# Shaping a minibinder against a sulfatase-modifying factor domain

The target is a bacterial protein containing a sulfatase-modifying factor enzyme domain, and the sequence shown may be only one domain of it. The binding site spans several strands and neighbouring loops, where aromatic side chains lie among polar and charged ones.

Target sequence: MIIFAKDSLRASVEAATGGKTTVLYDDKGYPSYMTVIPKFNVEDIDAGLGTGVHPAFVVGGVEKSEFFFGQYPAIVKDGRALSLPGVDPATSIDFDNARAACVNKGAGWHMLSNWEWAAVALWCIKNGFEPRGNTYYGRHHDQVHERGRRQDGIAPGTASGTARTLTGSGPASWRHDNTLAGVSDMVGDNWKWVDGMKFVNGAIYMPNDNNFNADEADWVAQGVQASEDGAGVYKLGALADTLPAVGSKSVALWKSILTTTAYDALSSATKLRMQQALIDPFFADDPLGAFYFDVDGERVPLRGGHWNATSDAGLGSLYLHNGRSSVSPYVGFFPAFIA

Starting minibinder, 94 residues: MSREELEKLAEEMLEIMRKNPDMKKNMKFVFKKAKETGDLEEMRKGLNRVAIFFLMNLDEESQEIVEKHMAVGHGSQHEEYAQILKKAIEEDDK

Backbone model:
């Protein structure tokens, strides 16, 4: 009889995935499945993205060899976000409470940042992955055979009910790297809160690099804002450009976002940073997704799309309409960890 | 769905738009662009995109109606429904 090693769950998961996924424990000893995202330089994705380590891997001026992405959208137990397969993911939780559920797990734990989302999305594009998901009531909207297990027990594709699917219940094409070891449900199912970026009156604010512990008061204006050309065409602009009128706005697929002359005149460092953050499209055939925003007050970001977003869901989806106190059955989040 | 069911859905959507003027404005913009371009596929996607934008901030009853709108927009009756909805919006403006 072979006696299992101490922490046999972690050892079994690492052995089964070749180390691509591990199990990390929070301050209460609760397990979370975490996909390992190795450090890369932006030029490893494309020489046109600049040089140096992708900002997701820089914390407090220190380059990290990896970060850990929650393999599954979170549930909340004892005030702590857990990343587990086969569960109904948590929804109806506002930005601050989702953030707190991640921070409560202990040092190094945080809510997934926009930098971390962008790193995985850019890696997916480079490697020819465009993950699918629950984009139509428990199934993919076009690949009708791709189905998850709906939490409400209704058949996938039936346009009624609360069509969230149990975490990881879909096929490998719903994983970021097309393997069952990969991150599940980035696209579709629920919108996901991401930290480390916001609109303040239509202008973009971010911390330096992946400084997930930085006070928001110290976040830096990027010199970039939502803009409009007087004919109702929404663009990325600089702060001198015309801000769109207050009210909800939508843009087609984010690869169709135009830029103003003033934006184009910004420093190459600023523009590269927006591309590295998956805000300004870099690739001509970037992943699917739509950009939604409002310029009134503070707006905090959602990524990925939800179970009825169809072709508007994708790695490129960015939703900047909600304030931080919003709650919705369509909205969840991921935990992340950096040692 | 019958023609009568599509007309009922369009009227339910119009009631939501009366309570949410920005939604109505965005829907009208989608129809305007579709007329200028002749691009019916972009019209379909645009109507759905506007619905997605407002969905999560609506009450539960309105969310169910908007979800039906999106389901019809995904299906084979999307052009017939879009014309019914367009007419309802135009009549409301009178």
């Amino acid at each position: 009889m072979i006696i299992f090693a101490k922490d046999s769950l972690r050892a079994s998961v690492e052995a089964a995935t070749g180390g691509k996924t591990t199990v990390l424990y929070d301050d209460k000893g609760y397990p979370s499945y975490m996909t390992v995202i190795p450090k890369f330089n932006v030029e490893d994705i494309d020489a046109g993205l600049g040089t140096g380590v992708h900002p997701a891997f820089v914390v407090g001026g220190v380059e990290k060899s990896e970060f850990f992405f929650g393999q599954y959208p979170a549930i909340v137990k004892d005030g702590r976000a857990l990343s587990l397969p086969g569960v109904d993911p948590a929804t109806s939780i506002d930005f601050d409470n989702a953030r707190a559920a991640c921070v409560n797990k202990g040092a190094g734990w945080h809510m997934l940042s926009n930098w971390e989302w962008a790193a995985v999305a850019l890696w997916c594009i480079k490697n020819g992955f465009e993950p699918r998901g629950n984009t139509y009531y428990g199934r993919h909207h076009d690949q009708v055979h791709e189905r998850g297990r709906r939490q409400d027990g209704i058949a996938p594709g039936t346009a009624s009910g609360t069509a969230r699917t149990l975490t990881g219940s879909g096929p490998a094409s719903w994983r970021h790297d097309n393997t069952l070891a990969g991150v599940s449900d980035m696209v579709g199912d629920n919108w996901k809160w991401v930290d480390g970026m916001k609109f303040v009156n239509g202008a973009i604010y971010m911390p330096n690099d992946n400084n997930f512990n930085a006070d928001e008061a110290d976040w830096v204006a990027q010199g970039v804002q939502a803009s409009e050309d007087g004919a109702g065409v929404y663009k990325l602009g600089a702060l001198a450009d015309t801000l769109p009128a207050v009210g909800s706005k939508s843009v087609a697929l984010w690869k169709s976002i135009l830029t103003t002359t003033a934006y184009d005149a910004l420093s190459s460092a600023t523009k590269l940073r927006m591309q590295q953050a998956l805000i300004d499209p870099f690739f001509a055939d970037d992943p699917l997704g739509a950009f939604y925003f409002d310029v009134d007050g503070e707006r905090v970001p959602l990524r990925g799309g939800h179970w009825n977003a169809t072709s508007d869901a994708g790695l490129g989806s960015l939703y900047l309409h909600n304030g931080r106190s919003s709650v919705s059955p369509y909205v969840g989040f991921f935990p992340a960890f950096i040692a | 769905m019958s023609r009568e069911e599509l007309e009922k859905l369009a009227e339910e959507m119009l009631e939501i738009m009366r309570k949410n003027p920005d939604m109505k404005k965005n829907m009208k913009f989608v129809f305007k662009k579709a007329k200028e371009t002749g691009d019916l596929e972009e019209m379909r996607k645009g109507l759905n995109r506007v619905a997605i934008f407002f969905l999560m901030n609506l009450d539960e009853e309105s969310q169910e109606i908007v979800e039906k709108h999106m389901a019809v927009g995904h299906g084979s009756q999307h052009e017939e429904y879009a014309q019914i909805l367009k007419k309802a919006i135009e009549e409301d403006d009178k």

All structures and outcomes here are computed predictions, and none has been measured in the laboratory. Each design makes one substitution in the binder and is compared with the running best, initially the starting sequence.

## The helices facing the target

Binder Phe53 lies in helix 3. What happens with F53K?

Prediction: F53K scores far below the running best. Phenylalanine rests against target Ser248, Lys249, Tyr292, Phe293, Tyr319 and His321, and its backbone hydrogen-bonds to Tyr319. With lysine, the binder cannot be placed reliably. Burying a positive charge in this largely aromatic pocket is probably costly, and Phe53 stays.

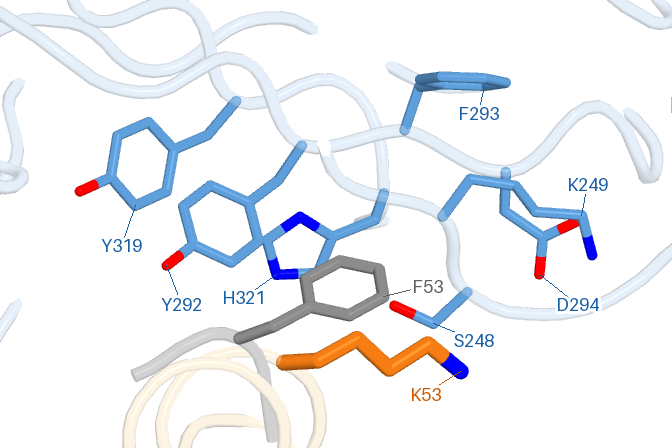
F53K among target Ser248, Lys249, Tyr292, Tyr319 and His321, with the old side chain gray, the new one orange and target residues blue. Here and below, any dashes link polar atoms that lie close in one sampled model; the text counts only contacts that most of the models share.

In helix 4, how does the binder respond to A71L?

Prediction: The A71L design scores below the running best and is dropped. Alanine only grazes target Tyr136 and Ala159, whereas leucine packs against Ala159. Elsewhere, binder Asn48 loses its hydrogen bond to target Thr310, and binder His74 trades target His141 for Thr310. Making room for leucine may shift the binder at the expense of other contacts.

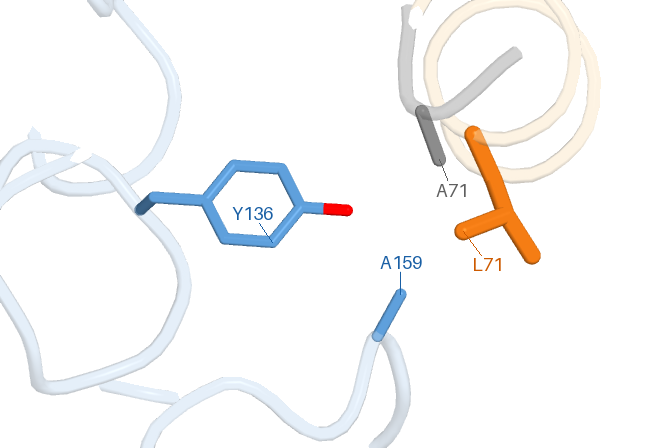
A71L beside target Tyr136 and Ala159.

What follows when N26Y puts an aromatic ring on binder helix 2?

Prediction: N26Y scores far below the running best. Asparagine makes only glancing contact with target Ser248 and Ser250, and the tyrosine design has no dependable docked position. There may be too little room for a ring here, and Asn26 is retained.

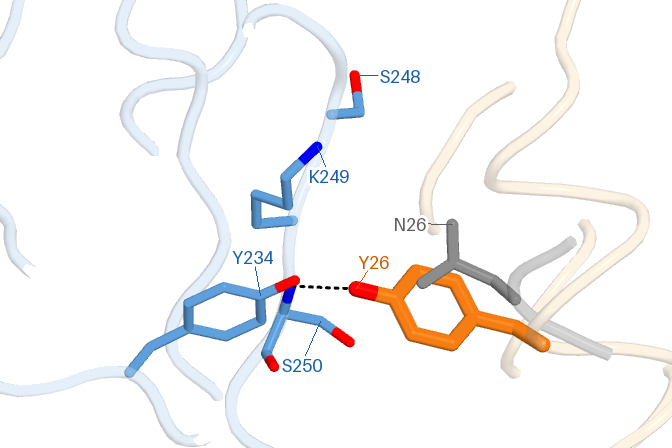
N26Y near target Tyr234, Ser248, Lys249 and Ser250.

Back in binder helix 4, how does A71V fare?

Prediction: A71V scores above the running best and is carried forward. Where alanine brushed target Tyr136 and Ala159, valine settles against Tyr137 and Ala159, although binder Met56 loses its contact with target Tyr330. Taken with the leucine result, this suggests a shallow space suited to a compact, branched side chain.

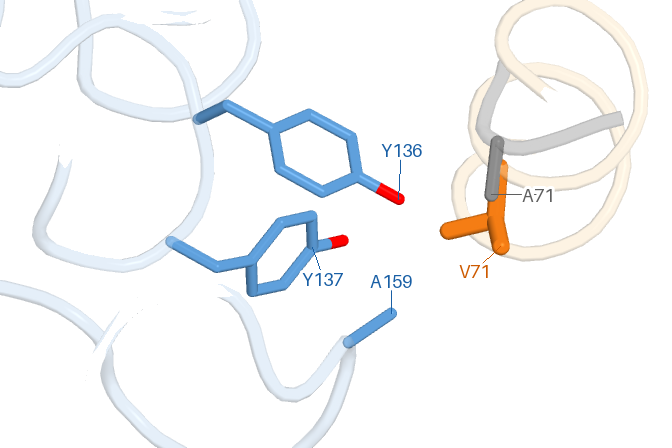
A71V with target Tyr136, Tyr137 and Ala159.

E67K reverses a charge on the same helix. Where does it rank?

Prediction: With E67K, the design scores far below the running best. Binder Glu67 hydrogen-bonds to target Tyr137 and Tyr330, while the lysine design's placement is uncertain. A carboxylate can accept hydrogen bonds from tyrosine hydroxyls and lysine's charged amine cannot, which plausibly explains the drop. Glutamate stays.

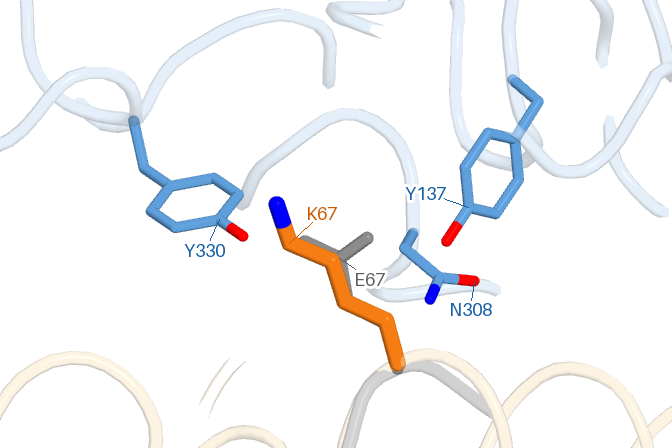
E67K laid onto the earlier design's pose, near target Tyr137, Asn308 and Tyr330.

What does L55N do in binder helix 3?

Prediction: L55N scores far below the running best and is set aside. Leucine lies against target His306 and Tyr330, and no trustworthy complex emerges with asparagine. The two side chains are similar in shape, so the likely problem is replacing a nonpolar surface with an amide that needs water or hydrogen-bond partners.

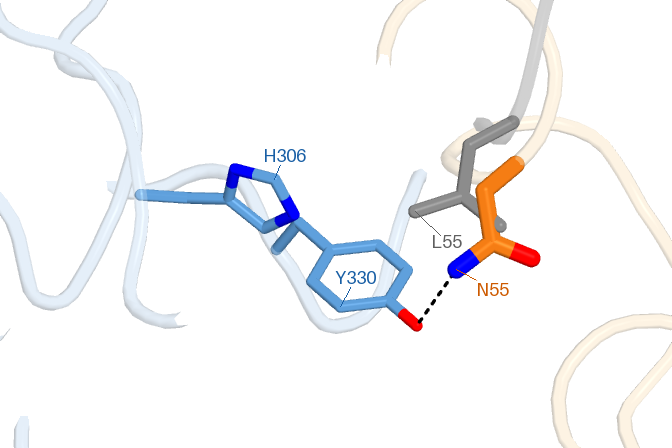
L55N beside target His306 and Tyr330.

N26Q lengthens the amide side chain on binder helix 2 by one carbon. What is the result?

Prediction: N26Q scores far below the running best. In place of asparagine's faint contacts with target Ser248 and Ser250, glutamine forms a hydrogen bond to the backbone of Ser248. The contacts do not explain the drop, and an added hydrogen bond evidently need not improve a design. Asn26 remains.

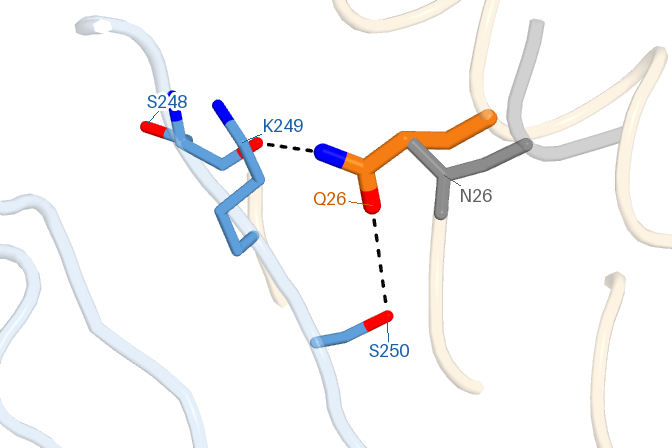
N26Q alongside target Ser248, Lys249 and Ser250.

## The loop after helix 3

Binder Met56 sits just past the end of helix 3. How does M56Q compare?

Prediction: The M56Q design scores far below the running best and is discarded. Methionine nestles among target Trp191, Leu302, Tyr319, Ser328 and Val331. Glutamine has a similar reach but leaves the binding arrangement unresolved, probably because its polar tip suits this mostly hydrophobic pocket poorly.

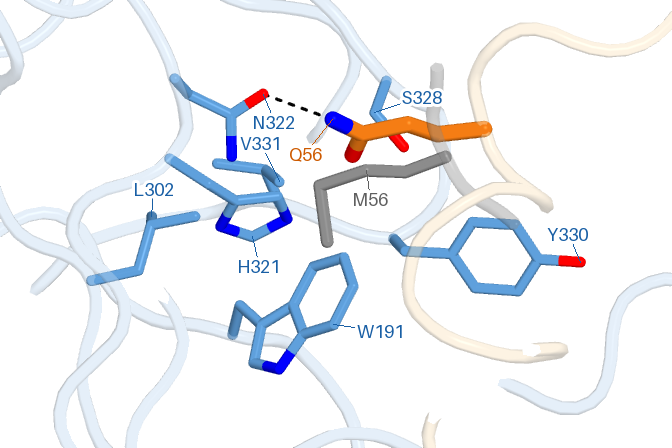
M56Q among target Trp191, Leu302, Ser328, Tyr330 and Val331.

And M56V, at the same position?

Prediction: M56V scores about level with the running best, so Met56 is kept. Of methionine's packing partners, valine retains only target Tyr319. However, its backbone hydrogen-bonds to target Ser328, and binder Gln63 gains contact with target Tyr330. These gains may offset the lost packing. Together, the two substitutions suggest that nonpolar character matters more here than length.

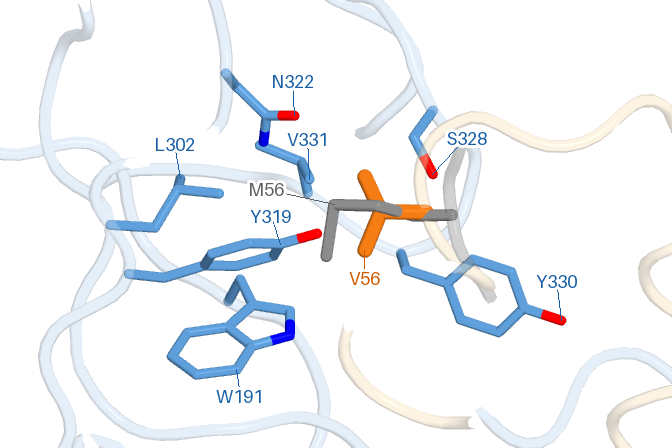
M56V with target Trp191, Leu302, Tyr319, Ser328 and Val331.

## Helix 3 against the target's strands and loops

What is the effect of R49M in binder helix 3?

Prediction: R49M scores far below the running best. Arginine runs along target Ala252, Ala290, Tyr292 and Asp312, forming a salt bridge with the aspartate. The methionine design finds no convincing position on the target. Methionine is long and flexible but uncharged, so losing the salt bridge is a likely cause. Arg49 stays.

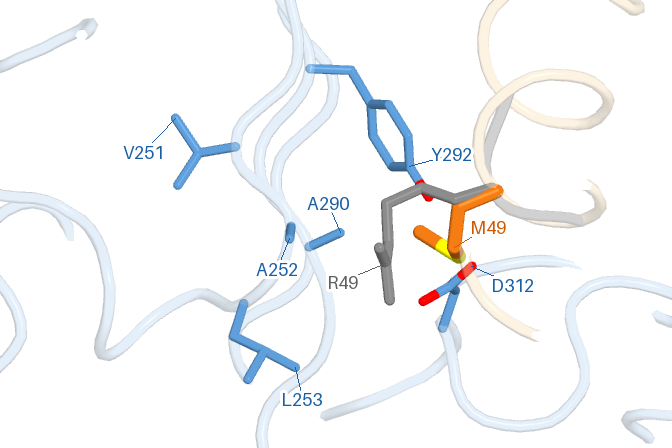
R49M superimposed on the earlier design's pose, near target Ala252, Ala290, Tyr292 and Asp312.

How does a branched side chain do there, in R49L?

Prediction: R49L also scores far below the running best and is not kept. Its complex is too uncertain for contacts to be read. Leucine could in principle cover some of the surface around target Ala252 and Tyr292, but it cannot reproduce arginine's pairing with target Asp312.

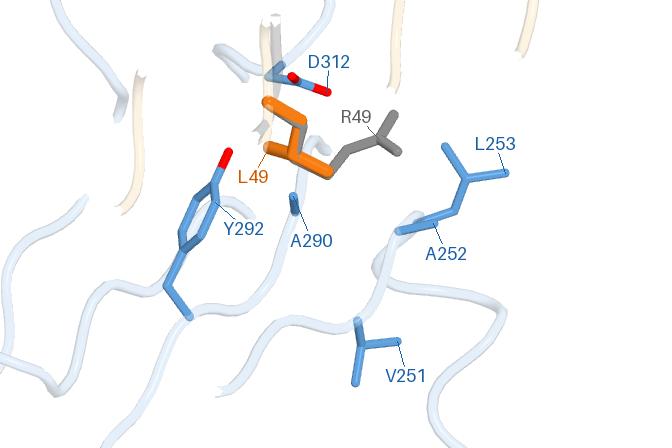
R49L laid onto the earlier design's pose, with target Ala252, Ala290, Tyr292 and Asp312.

Further along helix 3, what comes of F54K?

Prediction: F54K scores far below the running best. Binder Phe54 leans only on target Ser248, yet the lysine design cannot be docked with confidence. That contact alone hardly explains so large a drop. The ring may also support the binder's own fold, and it is retained.

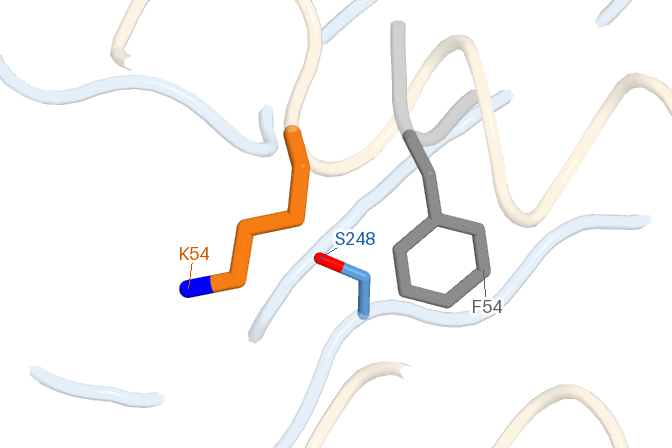
F54K next to target Ser248.

F53L exchanges the neighbouring binder ring for an aliphatic side chain. How does this design score?

Prediction: F53L scores far above the running best and replaces it, with Val71 still in place. Leucine keeps the packing against target Ser248, Lys249, Tyr292 and His321. It no longer packs against target Tyr319, though the backbone hydrogen bond to that residue survives, and binder Asp22 now meets target Gly247. Leucine is smaller than phenylalanine and, unlike lysine, nonpolar, so it may let the binder seat better. The modest contact changes explain the size of the gain only in part.

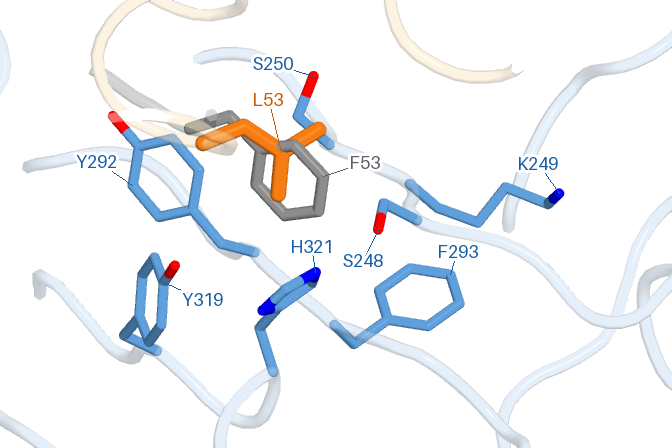
F53L among target Ser248, Lys249, Tyr292, Tyr319 and His321.

With Leu53 in the binder, what does R49Y do?

Prediction: The R49Y design scores far below the running best and is dropped. Arginine now contacts target Ser250 as well as Ala252, Ala290, Tyr292 and its salt-bridge partner Asp312. Tyrosine yields no reliable bound arrangement. It can both pack and hydrogen-bond, but like methionine and leucine it lacks a positive charge, which again points to the salt bridge.

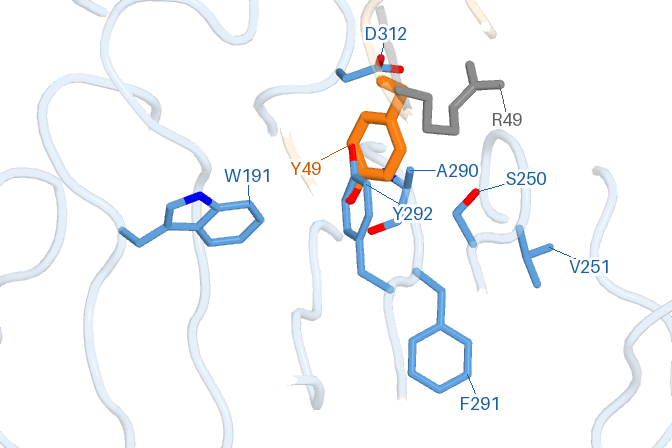
R49Y overlaid on the earlier design's pose, near target Ser250, Ala290, Tyr292 and Asp312.

## The whole interface

The best design overall carries A71V and F53L. It scores far above the starting design, and its interface is predicted with confidence.

Final sequence: MSREELEKLAEEMLEIMRKNPDMKKNMKFVFKKAKETGDLEEMRKGLNRVAILFLMNLDEESQEIVEKHMVVGHGSQHEEYAQILKKAIEEDDK

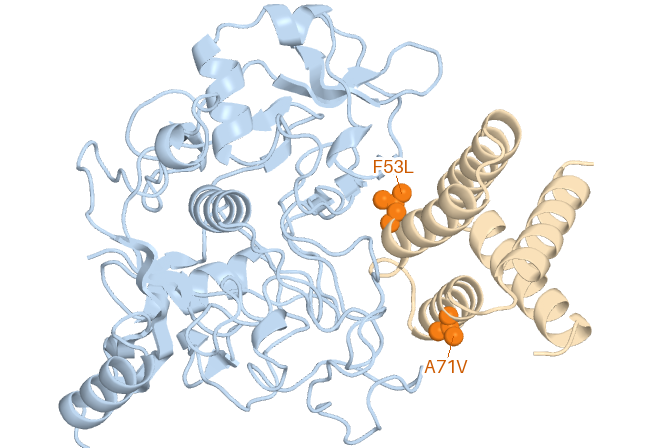
The final complex, with the target pale blue, the binder pale orange and the side chains from F53L and A71V as orange spheres.

The predictions favor an interface built around binder helix 3 and the following loop. Position 49 calls for arginine opposite target Asp312. Position 53 does best with leucine against target Tyr292 and His321, followed in the binder by the hydrophobic Phe54 and Leu55. Position 56 accepts methionine or valine near target Tyr319. Binder Ile52 adds packing and Asn57 adds hydrogen bonds, although neither is varied here.

On binder helix 4, the predictions favor glutamate at 67 to hydrogen-bond with target Tyr330, and a compact valine at 71 against target Tyr137 and Ala159. On helix 2 they favor Asn26, which in the final model joins binder Asp22 in hydrogen-bonding to the backbone of target Ser248.

They disfavor uncharged replacements at binder position 49, lysine at 53, 54 or 67, polar amides at 55 or 56, leucine at 71, and larger side chains at 26.